Minibinder variants against a ribosomal protein N-acetylase

The binder covers a surface of helices, strands and loops on an acetyltransferase, a ribosomal protein N-acetylase from Pseudomonadota. Its second and third helices face a patch bearing acidic side chains, while its C-terminal tail lies among arginines and hydrophobic residues.

Target sequence: MIPILETERLILRGHREDDFEALHEVWTQPVVYQYISGQPSTRERSWGRLLQYIGMWHAIGYGFWALEEKASGRYIGDVGFANFNREIEPPFGDTPEMGWVLSEAIHGKGYGNEALGKMLEWGAGFFKADSARCIISPENIASRRIAEKNGFRKIAETTYTGEPVWLHERLFER

Starting binder, 66 residues: SREELLEAYRERIERFLEENPGGFAEAFKWLEEEREKLTPEEKLALKNLIRAARFAVEGEPDGPFY

The predicted pose of the binder on its target:
């Protein structure tokens, strides 16, 4: 069973098939894709992403949540923990990867900090690992600031798929 | 002009990748070495040029990063 997390303004819940159009819309926003692929998501890639978000929970017991705004009922992003089996140095080992994608429409409302705080609280109770990590493009200043504000610190400047990336890490508070 | 500078970088990257199939890591490295000559927006645009070429050959990388 996928846990449901709740904050003052947000619900973090499992993805459903009918999230597809909203998920796809988010992944065609330049503020989302420009730091990842540089291209808007195709419908095929978004469908694969939705299935991955659903399937990871079943396969390994954690994954990404659909992020829902309580006031509107709107799907506004995806956030969570993952294991992508990255070929990267230093290696992740048993450390979960943390990620967040927020629709442009809700930027500036503090939702990133609100969601990450709840996720880190849940993760501290769930993972045996001592920390979580995230991988951020150096040019994505907004994501770097969100990570740092939530206690992540840069631990390496490295490469992934030939591309420079910054690896950040945050100890769980227990 | 900044437009002419950016176009010169674009052409150089395109020529390099045409002459060196699969040379994406080297292109990213060269661009990083040139970062002092570029605005952050220009650097991102050129990185996305390399990413697009890599996608056409290698497909989407495993898992997103930010």
């Amino acid at each position: 069973m996928i846990p449901i997390l709740e904050t003052e303004r947000l619900i973090l819940r499992g993805h459903r098939e009918d999230d597809f159009e909203a998920l796809h819309e988010v992944w065609t926003q330049p503020v989302v894709y420009q730091y990842i692929s540089g291209q808007p998501s195709t419908r095929e890639r978004s469908w694969g992403r939705l299935l991955q978000y659903i399937g990871m929970w079943h396969a390994i017991g954690y994954g990404f949540w659909a992020l829902e705004e309580k006031a509107s009922g709107r799907y506004i992003g995806d956030v969570g923990f993952a294991n992508f089996n990255r070929e990267i140095e230093p290696p992740f080992g048993d450390t979960p990867e943390m990620g967040w994608v927020l629709s442009e429409a809700i930027h500036g409302k503090g939702y990133g900090n609100e969601a990450l705080g709840k996720m880190l609280e849940w993760g501290a109770g769930f993972f045996k690992a001592d920390s979580a990590r995230c991988i951020i493009s150096p040019e994505n200043i907004a994501s770097r600031r969100i990570a740092e504000k939530n206690g992540f610190r840069k631990i390496a400047e490295t490469t992934y798929t030939g591309e420079p990336v910054w690896l950040h890490e945050r100890l769980f508070e227990r | 002009s900044r437009e002419e500078l950016l176009e010169a970088y674009r052409e150089r990257i395109e020529r390099f990748l045409e002459e060196n199939p699969g040379g994406f890591a080297e292109a990213f490295k060269w661009l990083e070495e040139e970062r002092e000559k570029l605005t952050p927006e220009e650097k991102l645009a050129l990185k996305n040029l390399i990413r697009a070429a890599r996608f056409a050959v290698e497909g989407e990388p495993d898992g997103p990063f930010y």

All structures and outcomes here are computed predictions, and none has been checked by experiment. Each variant is built on the current lead, initially the starting binder, and compared with it. Edited positions always belong to the binder.

1. K47->R + E60->D. K47, in helix 3, forms salt bridges with target E139 and E163, and E60, in the tail, pairs with target R45 and R49. After these edits, the binder is predicted to lose affinity relative to the current lead. It cannot be placed reliably, so its contacts are unknown. Both charges are preserved, which suggests that side-chain length or shape matters at one or both sites.

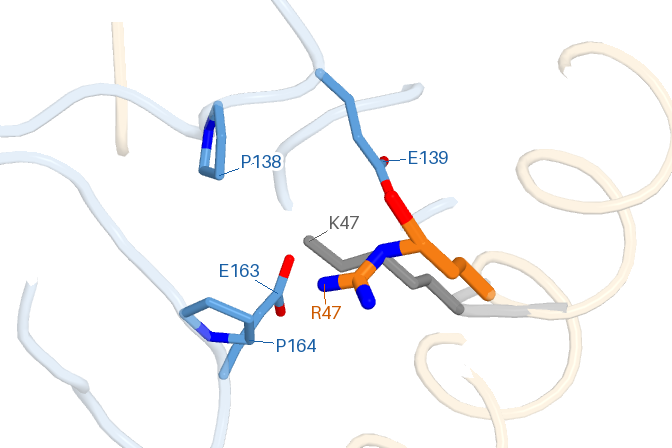
K47->R near target E139 and E163, with the old side chain in gray, the new one in orange and target residues in blue. Only one of the repeated predictions is pictured each time, with dashes for its possible hydrogen bonds; a bond that most other predictions lack is treated as absent in the text.

2. P64->F. The tail proline rests against target W27 and F84, and its backbone hydrogen-bonds to target R86. The change seems to help predicted binding, and this variant becomes the current lead. The phenylalanine keeps the backbone bond and meets target W27, I36, V101 and the target's own F64. A larger ring probably fills this hydrophobic area more fully.

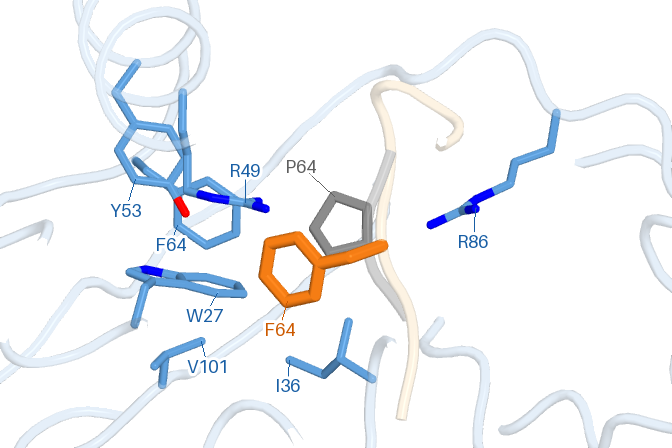
P64->F among target W27, I36, F64, R86 and V101.

3. F64->V + Y66->T. Binder F64 occupies that hydrophobic area, while Y66 lies against target W100, I136 and S143 and hydrogen-bonds to the backbone of target W100 and V101. The variant gives a large predicted affinity loss. No dependable pose emerges. Short, branched side chains probably cannot span the space of the two rings, though the cost of each edit is unresolved.

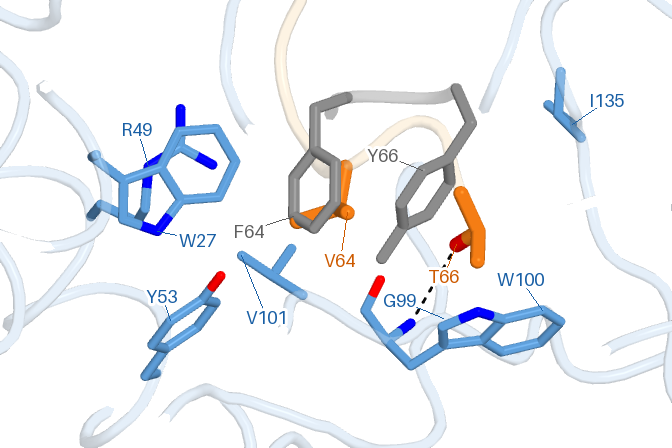
F64->V + Y66->T with target W27, W100, V101 and I135.

4. E32->Y + L44->V. E32, in helix 2, touches target P164 and sits near the like charge of target E139; L44 leans on target Y35. According to the prediction, the pair makes the binder better at holding the target, and both edits are carried forward. Y32 contacts target P138 and P164 and hydrogen-bonds to E157 and W166, while V44 fits against target Q34, Y35 and E139. Relief of repulsion and a closer fit may both contribute.

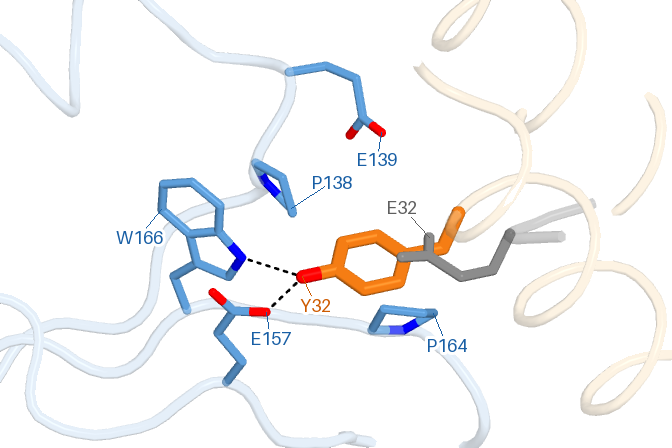
E32->Y beside target P138, E139, E157, P164 and W166.

5. V44->Y + F64->M. V44 sits against target Q34, Y35 and E139. The tail is modelled differently in the current lead, with binder F64 against target R49. After these edits, the binder is expected to show a large loss in affinity. Its placement is uncertain. Tyrosine may crowd the site that valine fits, or flexible methionine may be a poor substitute for the ring.

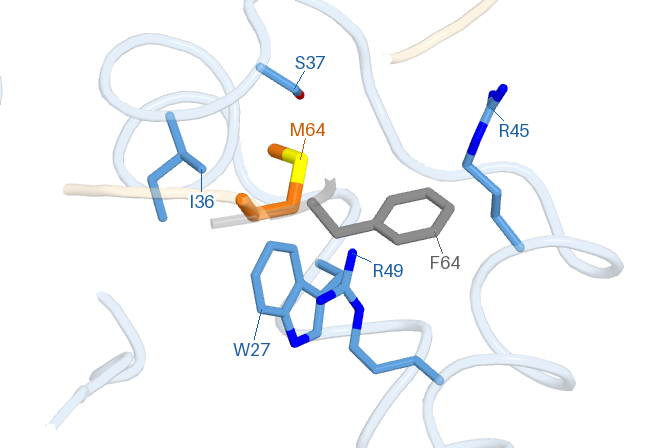
F64->M near target W27, I36 and R49.

6. G63->L + F65->P. In the current lead G63 has no lasting target contact, and F65 only grazes target I36 and R86. The change seems to help in the prediction, and the variant takes over as the current lead. L63 reaches target F84, and P65 nestles against target I135 and V165. Added nonpolar contact and a stiffer tail plausibly outweigh the lost salt bridge between binder K47 and target E163.

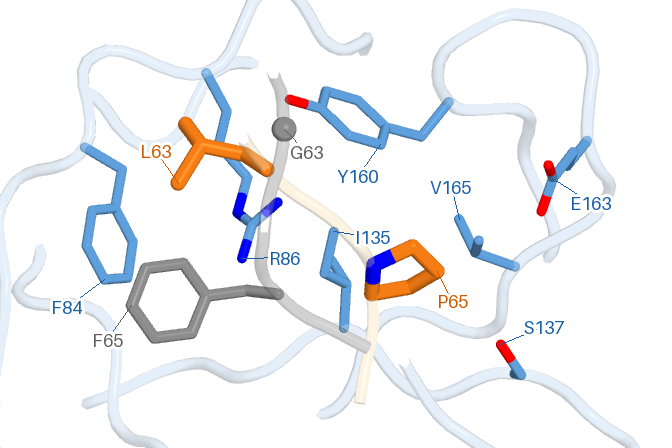
G63->L + F65->P with target F84, I135 and V165, the old binder laid onto the new pose.

7. A25->V + N48->H. A25 just brushes target G162; N48 hydrogen-bonds to the backbone of target Q34 and touches G38. The result is a large predicted affinity loss. V25 now presses on target G162 and H48 retains the asparagine's contacts, so the local picture offers little explanation. Elsewhere, binder F55 leaves target Q39 and binder Y66 leaves target V101, perhaps because the bulkier residues shift the fit.

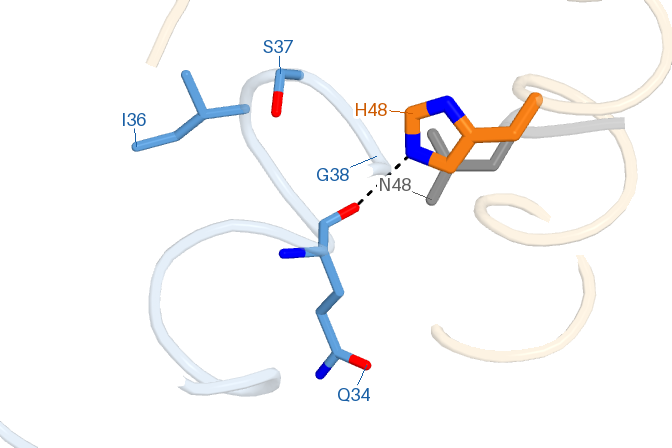
N48->H beside target Q34, I36, S37 and G38.

8. V44->Y + R51->N. V44 contacts target Q34, Y35 and E139, while R51 links the backbone of target I36 to a salt bridge with target E163. According to the prediction, these edits make the binder much worse at holding the target. No reliable arrangement is found. Asparagine lacks arginine's reach and charge, but Y44 also appears in variant 5, so either edit could be responsible.

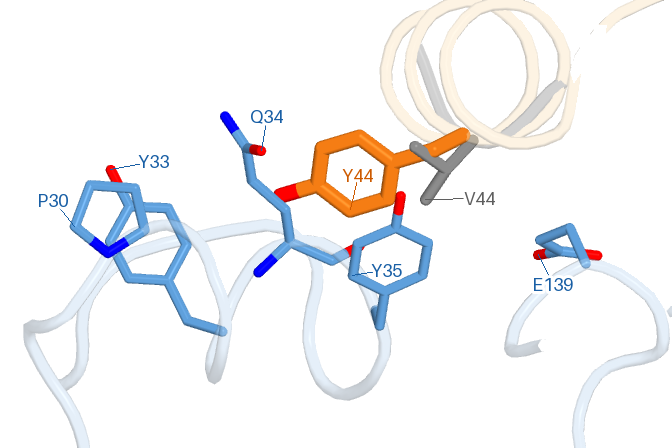
V44->Y near target Q34, Y35 and E139, the variant laid onto the earlier design's pose.

9. P40->H + R51->L. P40, early in helix 3, touches target I141, and R51 holds target I36 and E163. After these edits, predicted affinity falls far below that of the current lead. H40 keeps the I141 contact and adds a hydrogen bond to target Y35, but L51 only skims the surface. Losing the arginine's polar bonds is the likely cost, consistent with variant 8, although neither variant isolates it.

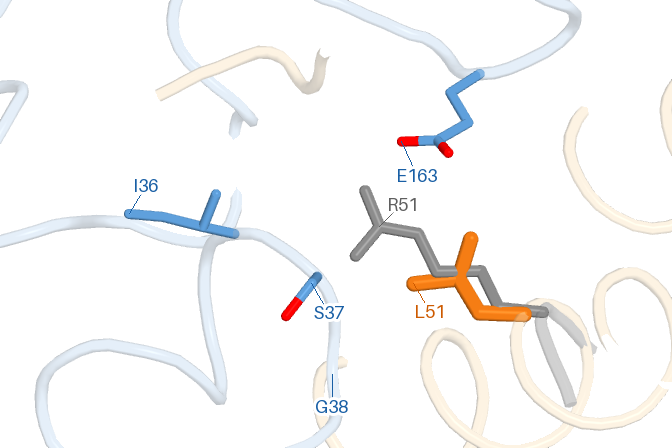
R51->L with target I36, S37, G38 and E163.

10. F28->S + E60->D. F28, in helix 2, rests on target E163; E60 holds target R45 through a salt bridge and a backbone hydrogen bond. The change seems to hurt predicted binding badly. The pose is too uncertain to assign contacts. Serine gives up a broad packing surface, and aspartate, also present in variant 1, may place its charge less well.

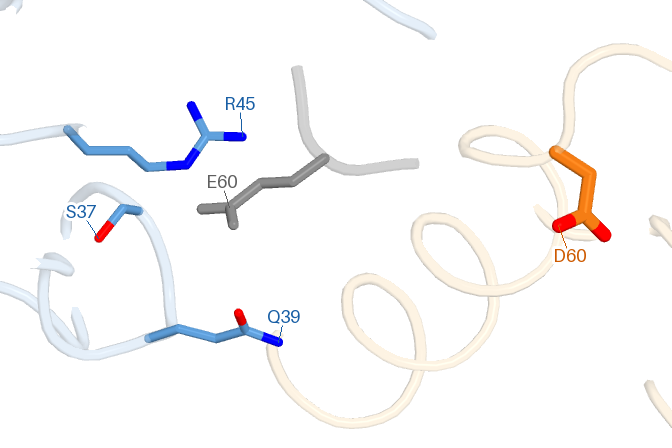
E60->D near target S37, Q39 and R45, the variant laid onto the earlier design's pose.

11. P61->Q + F64->I. P61 makes only glancing contact with target R45. Binder F64 now lies on target I36 and S37, with its backbone bonded to R86. The variant brings a large predicted affinity loss and has no well-defined position on the target. Removing proline may loosen the tail, and hydrophobicity alone may not replace the flat ring at position 64.

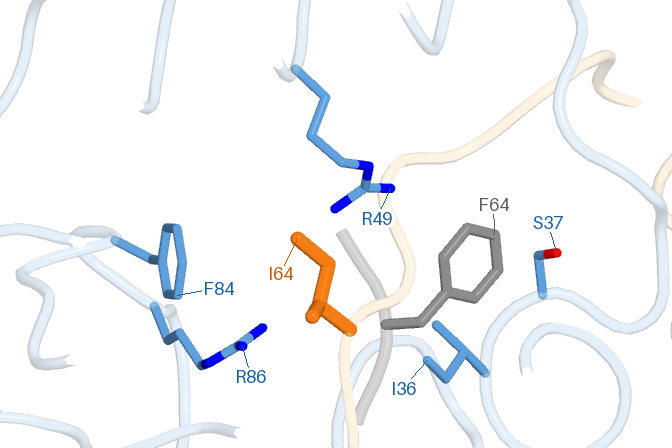
F64->I among target I36, S37, F84 and R86.

12. A25->S + K47->G. A25 scarcely reaches target G162, whereas K47 hydrogen-bonds to target S137 and pairs with E139. According to the prediction, the binder becomes far worse at holding the target. The new contacts cannot be read with confidence. Glycine removes the charged side chain and tends to destabilize helices, making it the more plausible cause, though S25 may contribute.

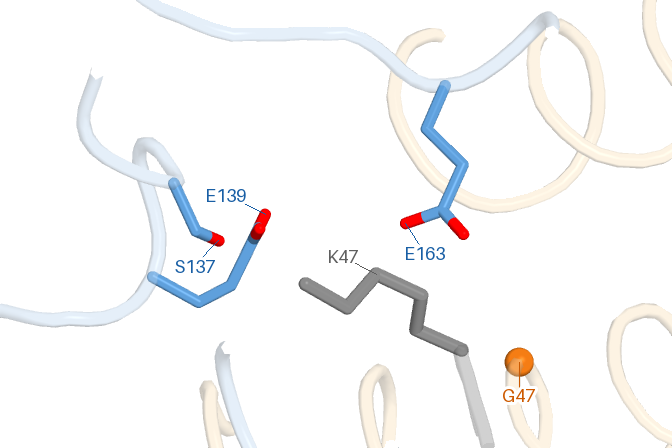
K47->G beside target S137, E139 and E163.

13. P40->I + K43->A. Both residues are in helix 3, P40 against target I141 and K43 against target E139. After these edits, the binder is predicted to gain affinity, and it becomes the current lead. I40 still meets target I141, while A43 hardly reaches E139. The contacts do not clearly explain the gain; a better nonpolar fit or a more stable helix is possible.

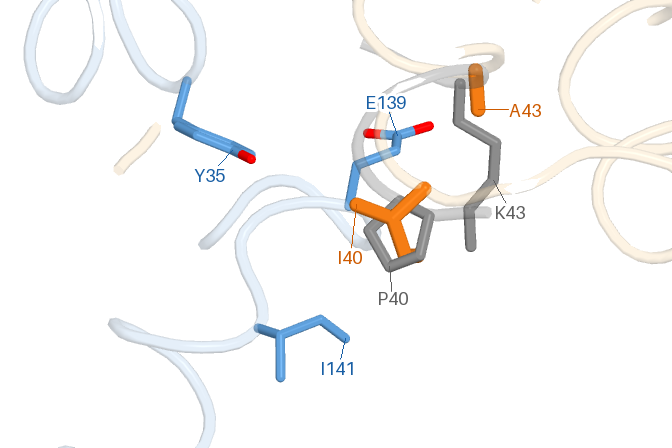
P40->I + K43->A with target Y35, E139 and I141.

14. K47->V + Y66->D. K47 engages target S137 and E139. Y66 lies along target G99, W100 and V101, with backbone hydrogen bonds to I135 and N140. The change seems to hurt modelled binding severely. The binder adopts a different pose, with V47 on target L51 and D66 touching target I36 and pairing with R49. Losing a salt bridge and an aromatic anchor together probably undermines the original arrangement.

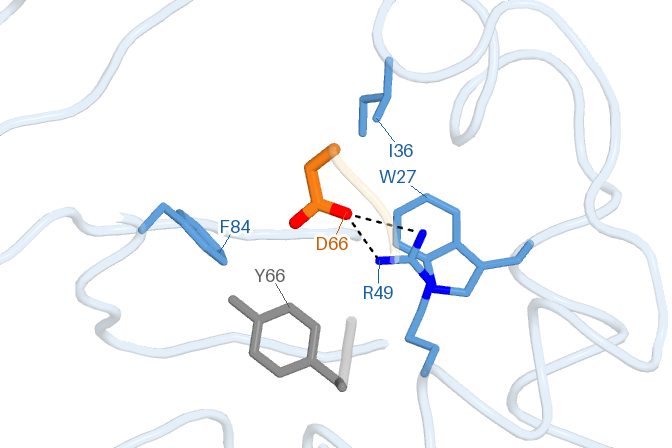
Y66->D near target W27, I36, R49 and F84, the old binder laid onto the new pose.

15. L63->Y + F64->N. L63 contacts target F84, and binder F64 covers target I36 and S37. The outcome is a predicted affinity loss. Y63 finds no stable partner, and N64 only brushes target R49, R86 and Y160. The middle of the tail appears to lose its hydrophobic grip, which new bonds from binder R51 to the target backbone do not offset.

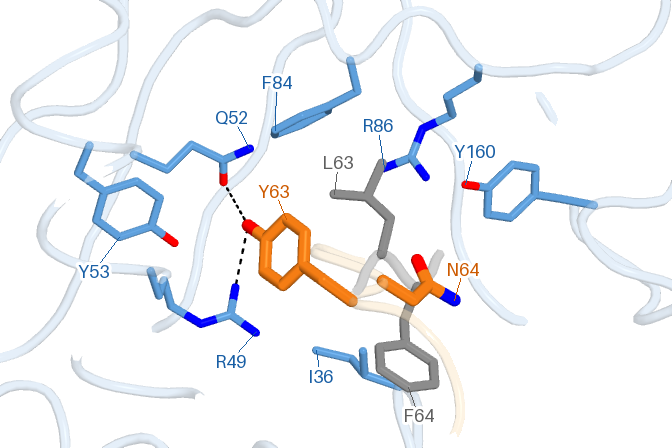
L63->Y + F64->N with target I36, R49, F84, R86 and Y160.

16. F28->L. In the current lead the ring spans target G162 and E163. According to the prediction, this edit makes the binder worse at holding the target. L28 retains only E163. Binder K47 also loses its hydrogen bond to target S137 and its packing against E139, and binder R54 loses its salt bridge to target E163. The ring may help seat the neighbouring helix.

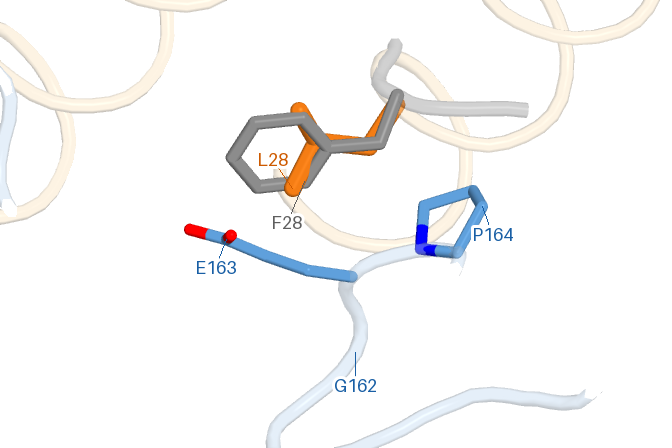
F28->L beside target G162, E163 and P164.

17. F55->D + E60->Q. F55, in helix 3, touches target Q39, and E60 forms a salt bridge with target R45. After these edits, the binder shows predicted parity in affinity with the current lead, which stays in place. D55 largely lets go of target Q39, while Q60 still lies against R45 and hydrogen-bonds to it. A neutral side chain of glutamate's length may suffice, though new contacts, such as binder P65 with target I136, could mask a cost.

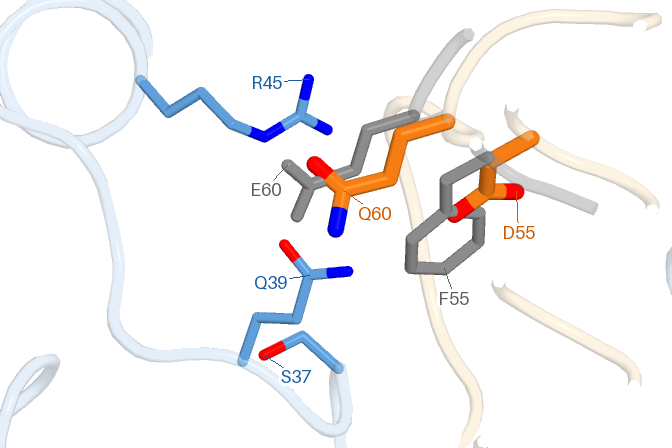
F55->D + E60->Q with target S37, Q39 and R45.

18. L5->K + L63->E. L5, in helix 1, has no consistent contact with the target; L63 rests on target F84. The change seems to hurt predicted binding. K5 remains unengaged, and E63 trades F84 for a salt bridge with target R49. Binder E60 and D62 each lose a bond to target R45, suggesting that the new pairing draws the tail out of position. An effect of K5 on the fold cannot be excluded.

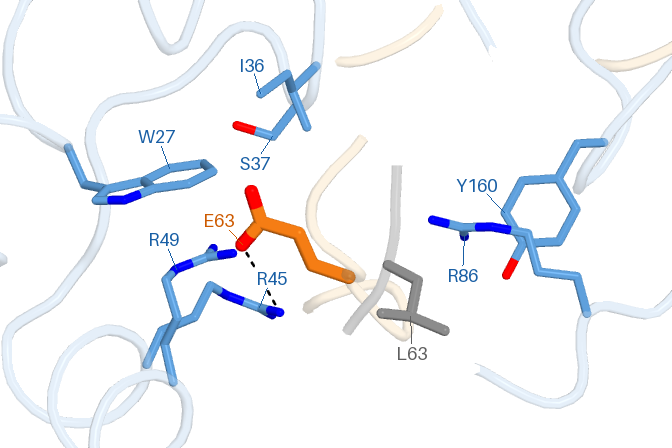
L63->E near target R45, R49 and R86.

The best design overall is variant 13, which is predicted to bind far better than the start. It carries E32->Y + P40->I + K43->A + L44->V + G63->L + P64->F + F65->P, and its interface is modelled with confidence.

Final sequence: SREELLEAYRERIERFLEENPGGFAEAFKWLYEEREKLTIEEAVALKNLIRAARFAVEGEPDLFPY

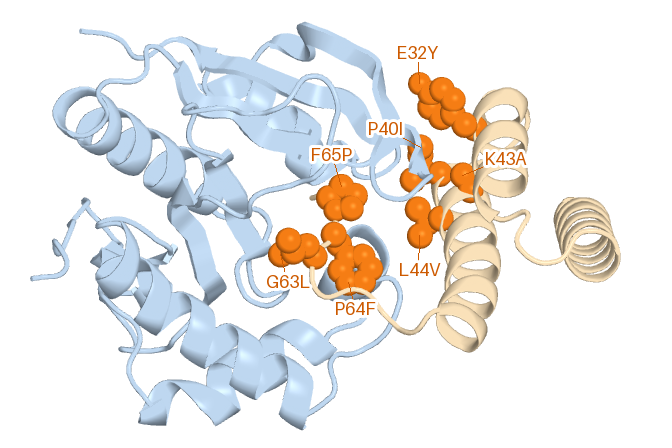
The whole final complex, with the target in pale blue, the binder in pale orange and side chains that differ from the start as orange spheres.

Against this target, the predictions favor a tail that ends in hydrophobic residues: L63 on target F84, F64 on target I36 and S37, P65 on target I135 and V165, and Y66 along target G99 to V101. Phenylalanine at binder position 64 has the support of a single edit, although its modelled partners shift between designs. Position 60 faces target R45 and appears to accept glutamate or glutamine.

On helix 3, they favor long, positive side chains, with K47 facing target E139, and R51 and R54 facing target E163; R54 itself is never varied. Nonpolar I40, small A43, compact V44 and polar N48 complete this face. On helix 2, they favor aromatics: F28 over target G162 and E163, and Y32 against target P138 and P164, within hydrogen-bonding reach of E157 and W166.

The predictions argue against replacing the rings at binder positions 28, 64 and 66 or removing the charges at 47 and 51. They also disfavor variants with tyrosine at 44, aspartate at 60, tyrosine or glutamate at 63, or added bulk at 25 and 48 together. Most of these warnings come from paired edits, so they apply more firmly to the combinations than to any one residue.